Target, a helix-turn-helix transcriptional regulator from Bacteria: MQQGHAELQARVVLAQNMRLLRAERSLSQEALADLAGLHRTYIGAIERGERNLSIDNVERIAIALGVHITRLFQETQTPEQKP
Starting antibody Fv, heavy chain (H:) and light chain (L:), each numbered sequentially: VH: QVQLVQSGAEVKKPGASVKVSCKVSGYTITSLYMHWVRQAPGKGLEWMGGFITSDREPIYAQKFQGRVTMTEDTSTDTAYMELSSLRSEDTAVYYCATVIILGDTLNYLDPWGQGTLVTVSS VL: QSVVTQPPSVSAAPGQKVTISCSGSSSNIKYTRVSWYQQLPGTAPKLLIYDDNKRPSGIPDRFSGSKSGTSATLGITGLQTGDEADYYCGTFDFKKLIWVFGGGTKLTVL

Predicted complex (target, then binder):
Amino acid sequence: MQQGHAELQARVVLAQNMRLLRAERSLSQEALADLAGLHRTYIGAIERGERNLSIDNVERIAIALGVHITRLFQETQTPEQKP
Amino acid sequence: QVQLVQSGAEVKKPGASVKVSCKVSGYTITSLYMHWVRQAPGKGLEWMGGFITSDREPIYAQKFQGRVTMTEDTSTDTAYMELSSLRSEDTAVYYCATVIILGDTLNYLDPWGQGTLVTVSS
Amino acid sequence: QSVVTQPPSVSAAPGQKVTISCSGSSSNIKYTRVSWYQQLPGTAPKLLIYDDNKRPSGIPDRFSGSKSGTSATLGITGLQTGDEADYYCGTFDFKKLIWVFGGGTKLTVL
């Protein structure tokens, strides 16, 4: 039975890029949250794809990671998007 | 279990180049980030560079910029470090050491290769 | 120019306790995880502590790690002559994207 609602890919891409960029910098979720001025549980929910977040919070995360905001939405080599 | 086996000791003259190999077994080389660390006789550990970002472009310590090249061969699971324009102060033991891509963070070096002594003498 | 600093040496008698400090900054130790390495004479470094305070399998609990702010500490209790080695802290600088070692600490067991 197919759902009538397509899976939103922006959350998946953001979650993947946040995990990758954070891991490359050896930052815990708590450290990234502290740097971004956000709660750790909020970072965790984003990285699990469970959170709708404001553009302002996306920008805070980009600044904390030291990347341009567009890097958070660049596609990886993993094209297996879930339908 | 991951093992790192390095090429054997080398004696070089000043101005030459050396290329040290580090063969990975137990994992594919793309499942880890290889780093190179050297230690001159009686001195501490000195990070030379390594693979850190997912684009697999190596990052080099500023001291070695322009003299060092780090590569990997995925078909043989072997990493290489090449240091050119050798001087006597480059005499050191050269280690490969890895960060295995696991979980949440990439924050420690384990395992280490056995080390490769490079002696630069006239 | 010391990005991460350690005392050059420490010493104590068998059975005693020592600590080895590792001092860094907000671009490394404060926000990234610290690891410690033991290097016995003539051998490659060996991971001793990871994630600030965790021991790999086979490392006895008399080795401990802790971190507060920009400083990390390795503790060794019940000193044995076999603990005589060089000890290095390692951490990542998340702004420069580089690995950083402390300068090393030589432990002498008298």
């Amino acid at each position: 039975m197919q759902q009538g609602h397509a899976e939103l890919q922006a959350r998946v891409v953001l979650a993947q890029n946040m995990r990758l960029l954070r891991a490359e910098r050896s930052l815990s979720q708590e450290a990234l949250a502290d740097l971004a001025g956000l709660h750790r549980t909020y970072i965790g929910a984003i990285e699990r794809g469970e959170r709708n977040l404001s553009i302002d919070n996306v920008e805070r995360i980009a600044i904390a990671l030291g990347v341009h905001i567009t890097r958070l939405f660049q596609e990886t080599q993993t094209p297996e998007q879930k339908p | 279990q991951v093992q790192l086996v390095q090429s054997g000791a080398e004696v070089k003259k000043p101005g030459a180049s050396v290329k040290v190999s580090c063969k990975v077994s137990g994992y594919t080389i793309t499942s880890l980030y290889m780093h190179w660390v050297r230690q001159a006789p009686g001195k501490g550990l000195e990070w030379m560079g390594g693979f850190i970002t997912s684009d697999r472009e190596p990052i080099y310590a500023q001291k070695f910029q322009g003299r060092v090249t780090m590569t990997e061969d995925t078909s043989t699971d072997t990493a290489y470090m090449e240091l050119s324009s050798l001087r006597s102060e480059d005499t050191a033991v050269y280690y490969c050491a890895t960060v295995i891509i696991l979980g949440d963070t990439l924050n420690y070096l384990d395992p280490w290769g056995q080390g490769t002594l490079v002696t630069v003498s006239s | 120019q010391s990005v991460v600093t350690q005392p050059p040496s420490v010493s104590a008698a068998p059975g005693q306790k020592v600590t080895i400090s590792c001092s860094g900054s907000s671009s490394n130790i404060k926000y990234t995880r610290v690891s410690w390495y033991q290097q016995l004479p003539g051998t490659a470094p060996k991971l001793l502590i990871y994630d600030d305070n965790k021991r790999p399998s086979g490392i006895p609990d008399r080795f401990s790690g802790s971190k507060s702010g920009t400083s990390a500490t390795l503790g060794i209790t019940g000193l044995q002559t076999g603990d005589e080695a060089d000890y290095y802290c390692g951490t990542f600088d998340f702004k420069k994207l580089i690995w950083v070692f402390g300068g090393g600490t030589k432990l002498t067991v008298l």
All structures and binding outcomes described here were computed by a prediction model; none was measured.

The first variant carried H:S54D/H:T105Y/L:F92W/L:F94E and was computed to be highly unfavorable, so the start remained the best design so far. In the start, H:S54 (CDR-H2) touched target L20 and made a backbone hydrogen bond to target E24, while H:T105 (CDR-H3) had no steady contact. In CDR-L3, L:F92 lay against target R25 and S26, and L:F94 against R25, L27 and L35. The model could not place the variant reliably, so its new contacts are unknown. Charged L:E94 was probably a poor match for the two target leucines, though four substitutions came together.

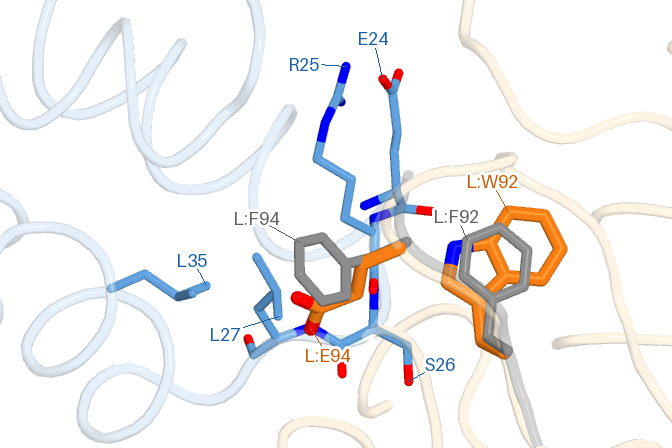
L:F92W and L:F94E, laid onto the earlier design's pose, with old side chains gray, new ones orange and target residues E24, R25, S26, L27 and L35 blue. Here and below, any dashes link polar atoms that lie close in one sampled model; a bond that most other predictions lack is treated as absent in the text.

The second variant, H:T53M/H:S54D/L:Y31F/L:F94T, was a much poorer predicted binder than the best design so far, which stayed the start. H:T53 had rested on target E24. L:Y31 (CDR-L1) had touched target A31, D34 and L35 and hydrogen-bonded to D34; phenylalanine lacks the hydroxyl needed for such a bond. Again no dependable pose emerged. One likely contributor was H:D54, which brought a negative charge to a position that had contacted the negative target E24.

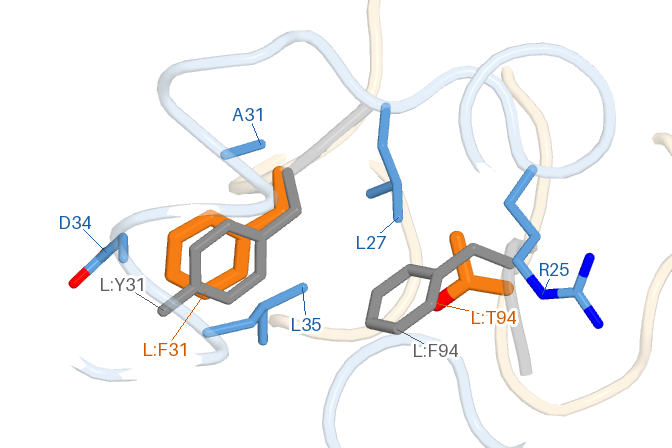
L:Y31F and L:F94T, laid onto the earlier design's pose, near target R25, L27, A31, D34 and L35.

Next came H:S54W/H:T105Y/L:T32N/L:F92N, which by the model was far less likely to bind than the best design so far, still the start. L:T32 (CDR-L1) had sat against target S26, near the L:F92 contacts. With no trustworthy pose for the variant, the contacts cannot show which substitution did the harm. Tryptophan is much bulkier than serine, so crowding at H:54 is a reasonable suspicion.

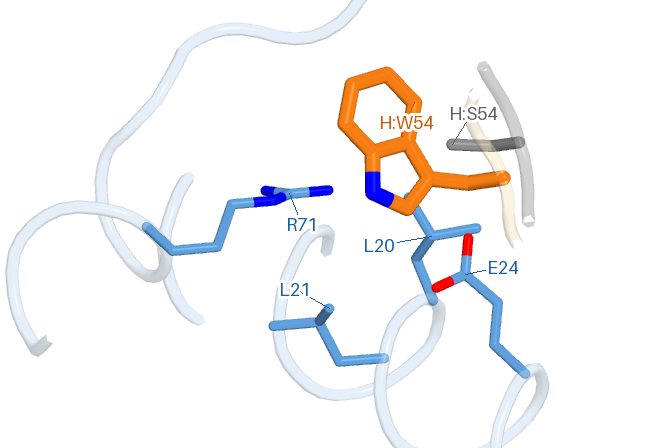
H:S54W, laid onto the earlier design's pose, near target L20, L21, E24 and R71.

The variant H:D104Q/H:T105W/L:Y31H/L:R33T was predicted to impair binding severely, and the start was kept. H:D104 (CDR-H3) had formed a salt bridge with target R22, and L:R33 (CDR-L1) had made only slight contact with target S26 and S28. The predicted placement was too uncertain to read new contacts. Neutral glutamine cannot form that salt bridge, which may have contributed alongside the change at L:Y31.

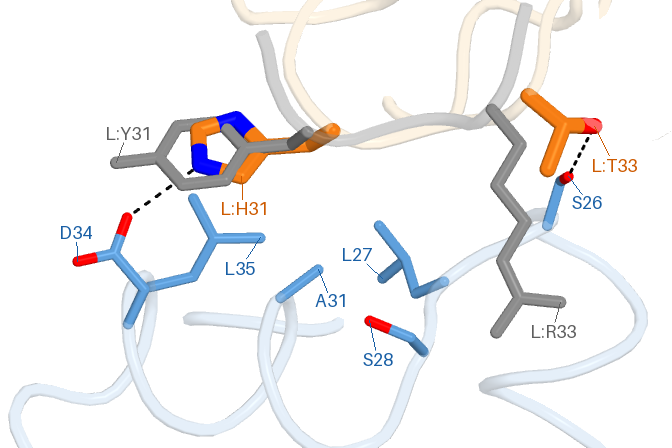
L:Y31H and L:R33T near target S26, L27, S28, A31, D34 and L35.

With H:D104E/L:Y31V/L:F92L/L:F94L, the predicted result was again much worse than the best design so far, and the start was retained. Glutamate kept the negative charge at H:104, but the light chain lost three aromatic rings at once from the surface around target R25, L27, A31, D34 and L35. That combined loss may explain the failure to reach a confident arrangement; the individual contributions remain unresolved.

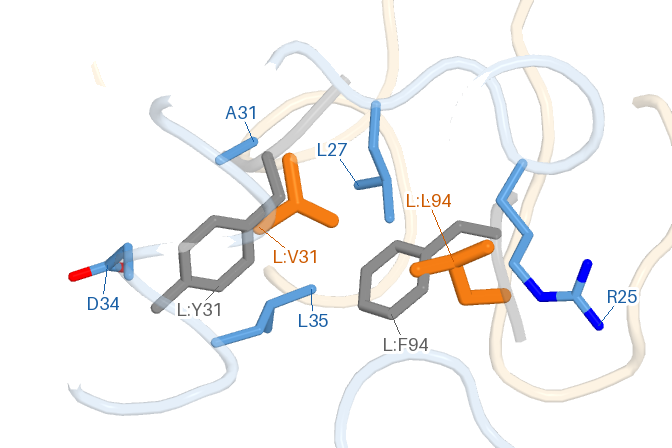
L:Y31V and L:F94L near target R25, L27, A31, D34 and L35.

L:R33T was then tried alone and was computed to be essentially neutral, so it was not carried forward. Threonine kept a slight contact with target S26 but lost the one with S28, while the backbone of H:L106 (CDR-H3) gained a hydrogen bond to S26. The arginine side chain had touched the target only lightly, so there was probably little to lose.

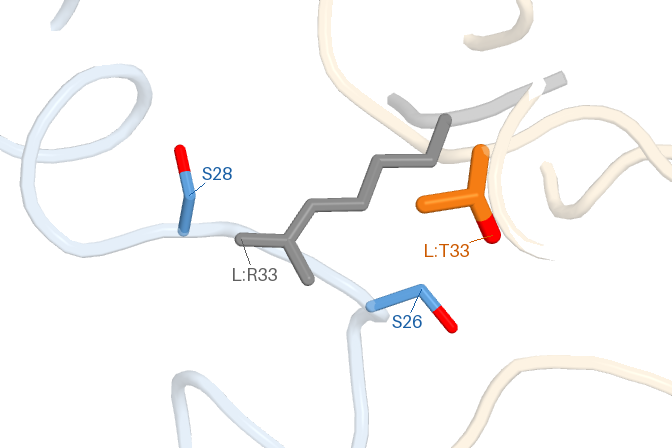
L:R33T near target S26 and S28.

The pair H:S54G/H:L106E was a much poorer predicted binder, leaving the start as the best design so far. Glycine removed the serine side chain from the H:54 position, and glutamate replaced a leucine that had rested on target A23. No reliable pose was available for the pair. Putting a charge where a hydrophobic side chain had met alanine was probably unhelpful, but the effect cannot be divided between the two substitutions.

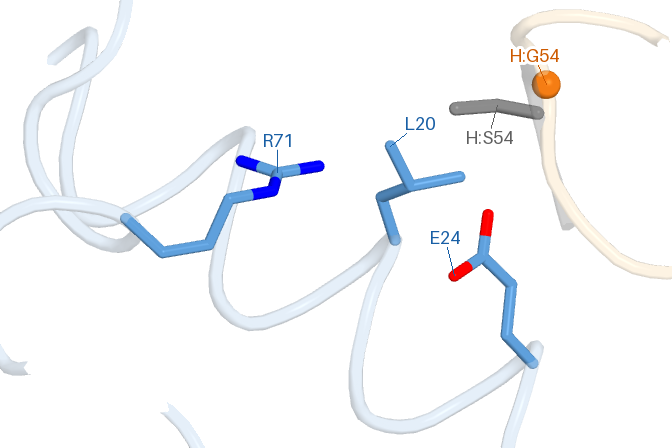
H:S54G near target L20, E24 and R71.

H:N107F, a single substitution in CDR-H3, was predicted to impair binding, and the start was kept. Asparagine had touched target S26 slightly; phenylalanine made a fuller contact there, but H:L106 lost its contact with target A23. The larger ring may have gained its own contact at its neighbor's expense.

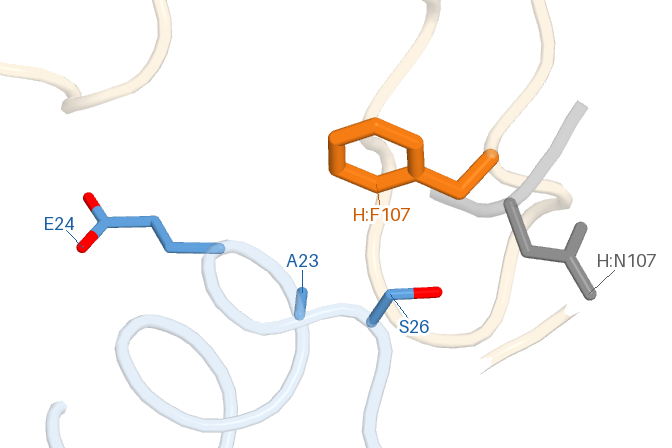
H:N107F near target A23, E24 and S26.

L:F92V, also tested alone, was a better predicted binder than the start and became the best design so far. Valine still lay against target R25 and S26, and the backbone of L:R33 gained a hydrogen bond with the backbone of S26. A smaller hydrophobic side chain therefore seems sufficient at this position.

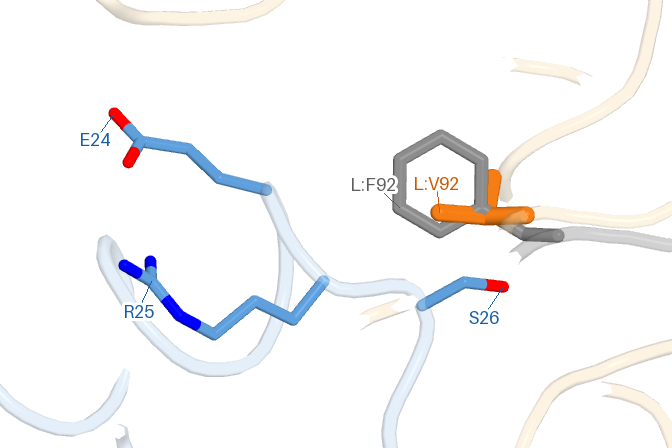
L:F92V near target E24, R25 and S26.

Built on that design, H:D104R/L:V34M/L:N53K/L:F94Y was computed to be highly unfavorable and was not kept. H:R104 had no steady target contact, whereas H:D104 had paired with target R22. L:Y94 kept its predecessor's contacts with target R25, L27 and L35, and neither L:34 (CDR-L1) nor L:53 (CDR-L2) had a steady contact before or after. Placing a positive charge near positive R22 is a plausible cause, though not an isolated one.

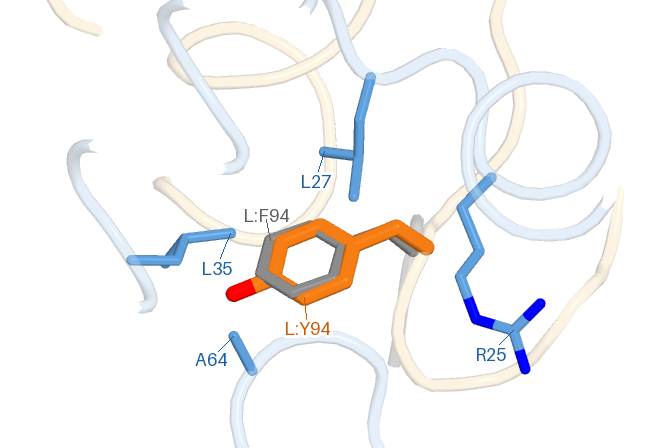
L:F94Y near target R25, L27, L35 and A64.

H:N107S alone left predicted binding about the same, so the L:F92V design remained the best so far. Serine touched target S26 more lightly than asparagine had, and the salt bridge between H:D104 and target R22 disappeared. The contacts do not explain why these losses carried no clear penalty.

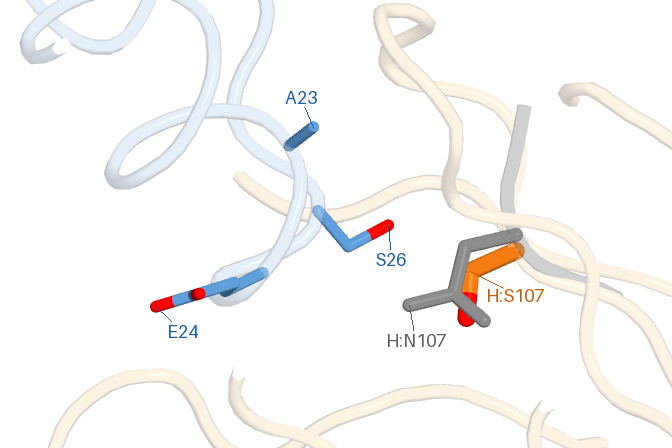
H:N107S near target A23, E24 and S26.

The variant H:S31G/H:N107S was likewise computed to be nearly unchanged and was not carried forward. H:31 (CDR-H1) had no steady target contact with either residue, and H:S107 again touched target S26 only slightly. Both side chains at H:107 are small and polar, which may be why the exchange was tolerated.

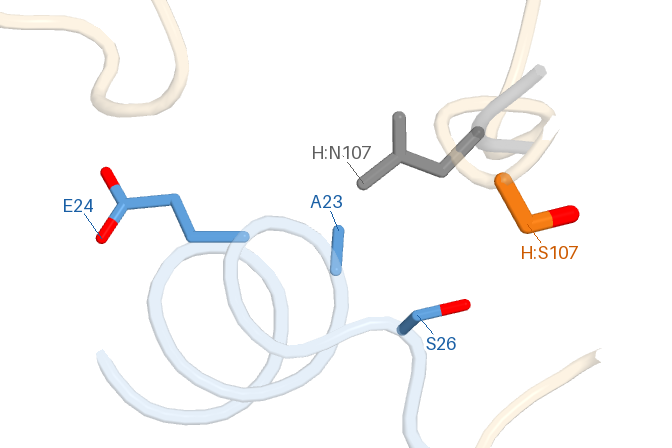
H:N107S, from the variant that also carried H:S31G, near target A23, E24 and S26.

H:Y27E/H:D104F was less likely to bind, by the model, and the best design so far was unchanged. H:27 (CDR-H1) lacked steady contact before and after. At H:104, phenylalanine exchanged the salt bridge with target R22 for contacts with target R19 and A23. An uncharged ring cannot replace that charge pairing, a possible reason for the decline.

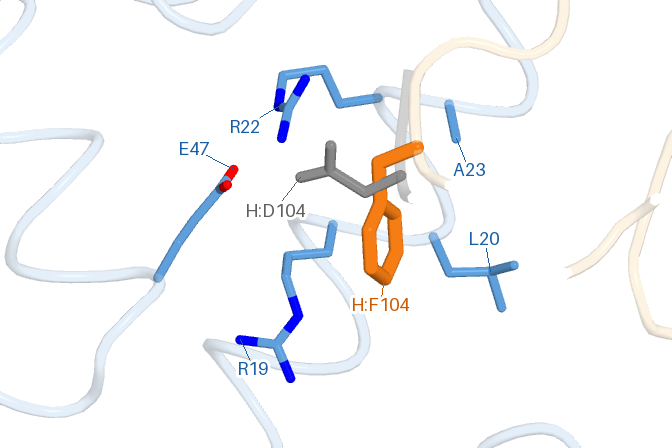
H:D104F near target R19, L20, R22, A23 and E47.

The four substitutions H:Y27H/H:Y33A/L:R33N/L:F94Y made a much poorer predicted binder, so the L:F92V design was kept. H:Y33 (CDR-H1) lost its slight contact with target P79, and H:T53 no longer rested on target E24. L:N33 kept the backbone pairing with S26 but not the contact with S28. L:Y94 held the same three target residues as before, and H:N107 even gained side-chain hydrogen bonds to the backbones of A23 and E24. These contacts do not account for so large a drop.

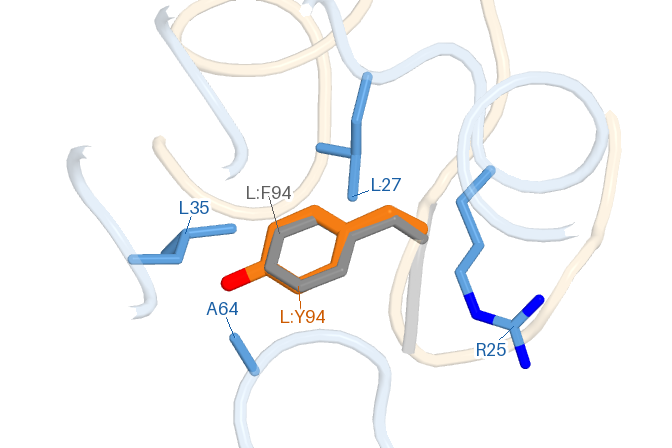
L:F94Y, from the variant that also carried L:R33N, near target R25, L27, L35 and A64.

H:T30S/H:L106G was predicted to improve binding, and both substitutions were carried forward with L:F92V. H:30 (CDR-H1) had no steady contact before or after; H:106 went from none to a slight touch on target S26. Elsewhere, H:S54 gained a side-chain hydrogen bond to target E24, and H:N107 gained one from its side chain to the backbone of A23 and one from its backbone to S26. H:N107's packing against S26 and a backbone hydrogen bond from L:R33 to S26 were lost. The added polar contacts may have helped, but neither substitution can be credited alone.

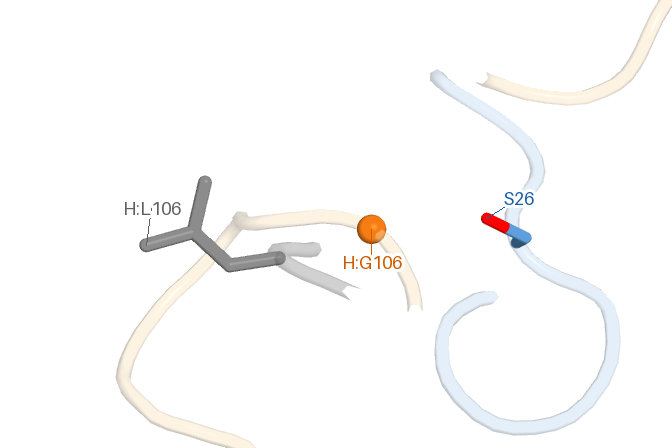
H:L106G near target S26.

H:I100L/H:G103N/H:N107S/L:T32A was a better predicted binder than the best design so far, and all four substitutions were kept. H:L100 had no steady contact, and H:N103 touched target A23 slightly. H:S107 retained the backbone hydrogen bond to S26 but lost the side-chain bonds to the backbones of A23 and E24; L:A32 still rested on S26. The unchanged H:Y33 gained contact with P79, and H:L102 with A23 and E24. These broader contacts may have outweighed the lost hydrogen bonds, although no single substitution was isolated.

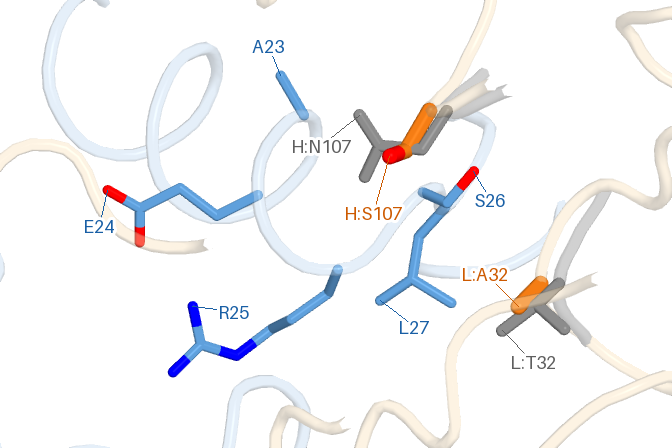
H:N107S and L:T32A near target A23, E24, R25, S26 and L27.

This last variant was the best overall, and was a far better predicted binder than the start: VH: QVQLVQSGAEVKKPGASVKVSCKVSGYTISSLYMHWVRQAPGKGLEWMGGFITSDREPIYAQKFQGRVTMTEDTSTDTAYMELSSLRSEDTAVYYCATVLILNDTGSYLDPWGQGTLVTVSS VL: QSVVTQPPSVSAAPGQKVTISCSGSSSNIKYARVSWYQQLPGTAPKLLIYDDNKRPSGIPDRFSGSKSGTSATLGITGLQTGDEADYYCGTVDFKKLIWVFGGGTKLTVL

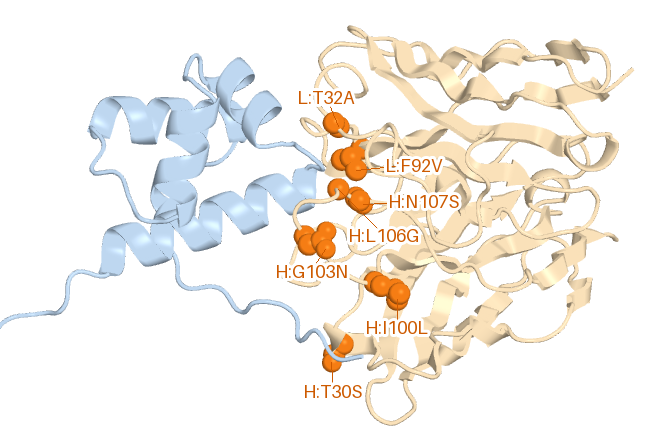
The whole final complex, with the target pale blue, the binder pale orange and the side chains that differ from the start shown as orange spheres.

For this target, the predictions favor a light chain that presents hydrophobic surface to R25, L27, A31, D34 and L35. Tyrosine at L:31 and phenylalanine at L:94 were kept throughout; every replacement tried there fell in a much poorer variant, but always in company, and L:F94Y did so despite preserving its contacts. At L:92, valine was favorable by itself, so a large ring is not required. L:32 accepted alanine within a favorable group.

On the heavy chain, the predictions favor small, polar serine at H:54, beside target L20 and E24. Aspartate, tryptophan and glycine all appeared there in much poorer combinations. An acid at H:104 suits positive R22, and a positive or uncharged replacement looks risky, yet the neutral result when the salt bridge vanished cautions against calling it essential. At H:107, small polar residues are favored over phenylalanine. Glycine at H:106 was acceptable alongside H:T30S, whereas glutamate appeared in a failed pair. The main things to avoid are added negative charge near E24, positive charge near R22, and the loss of several light-chain aromatics together.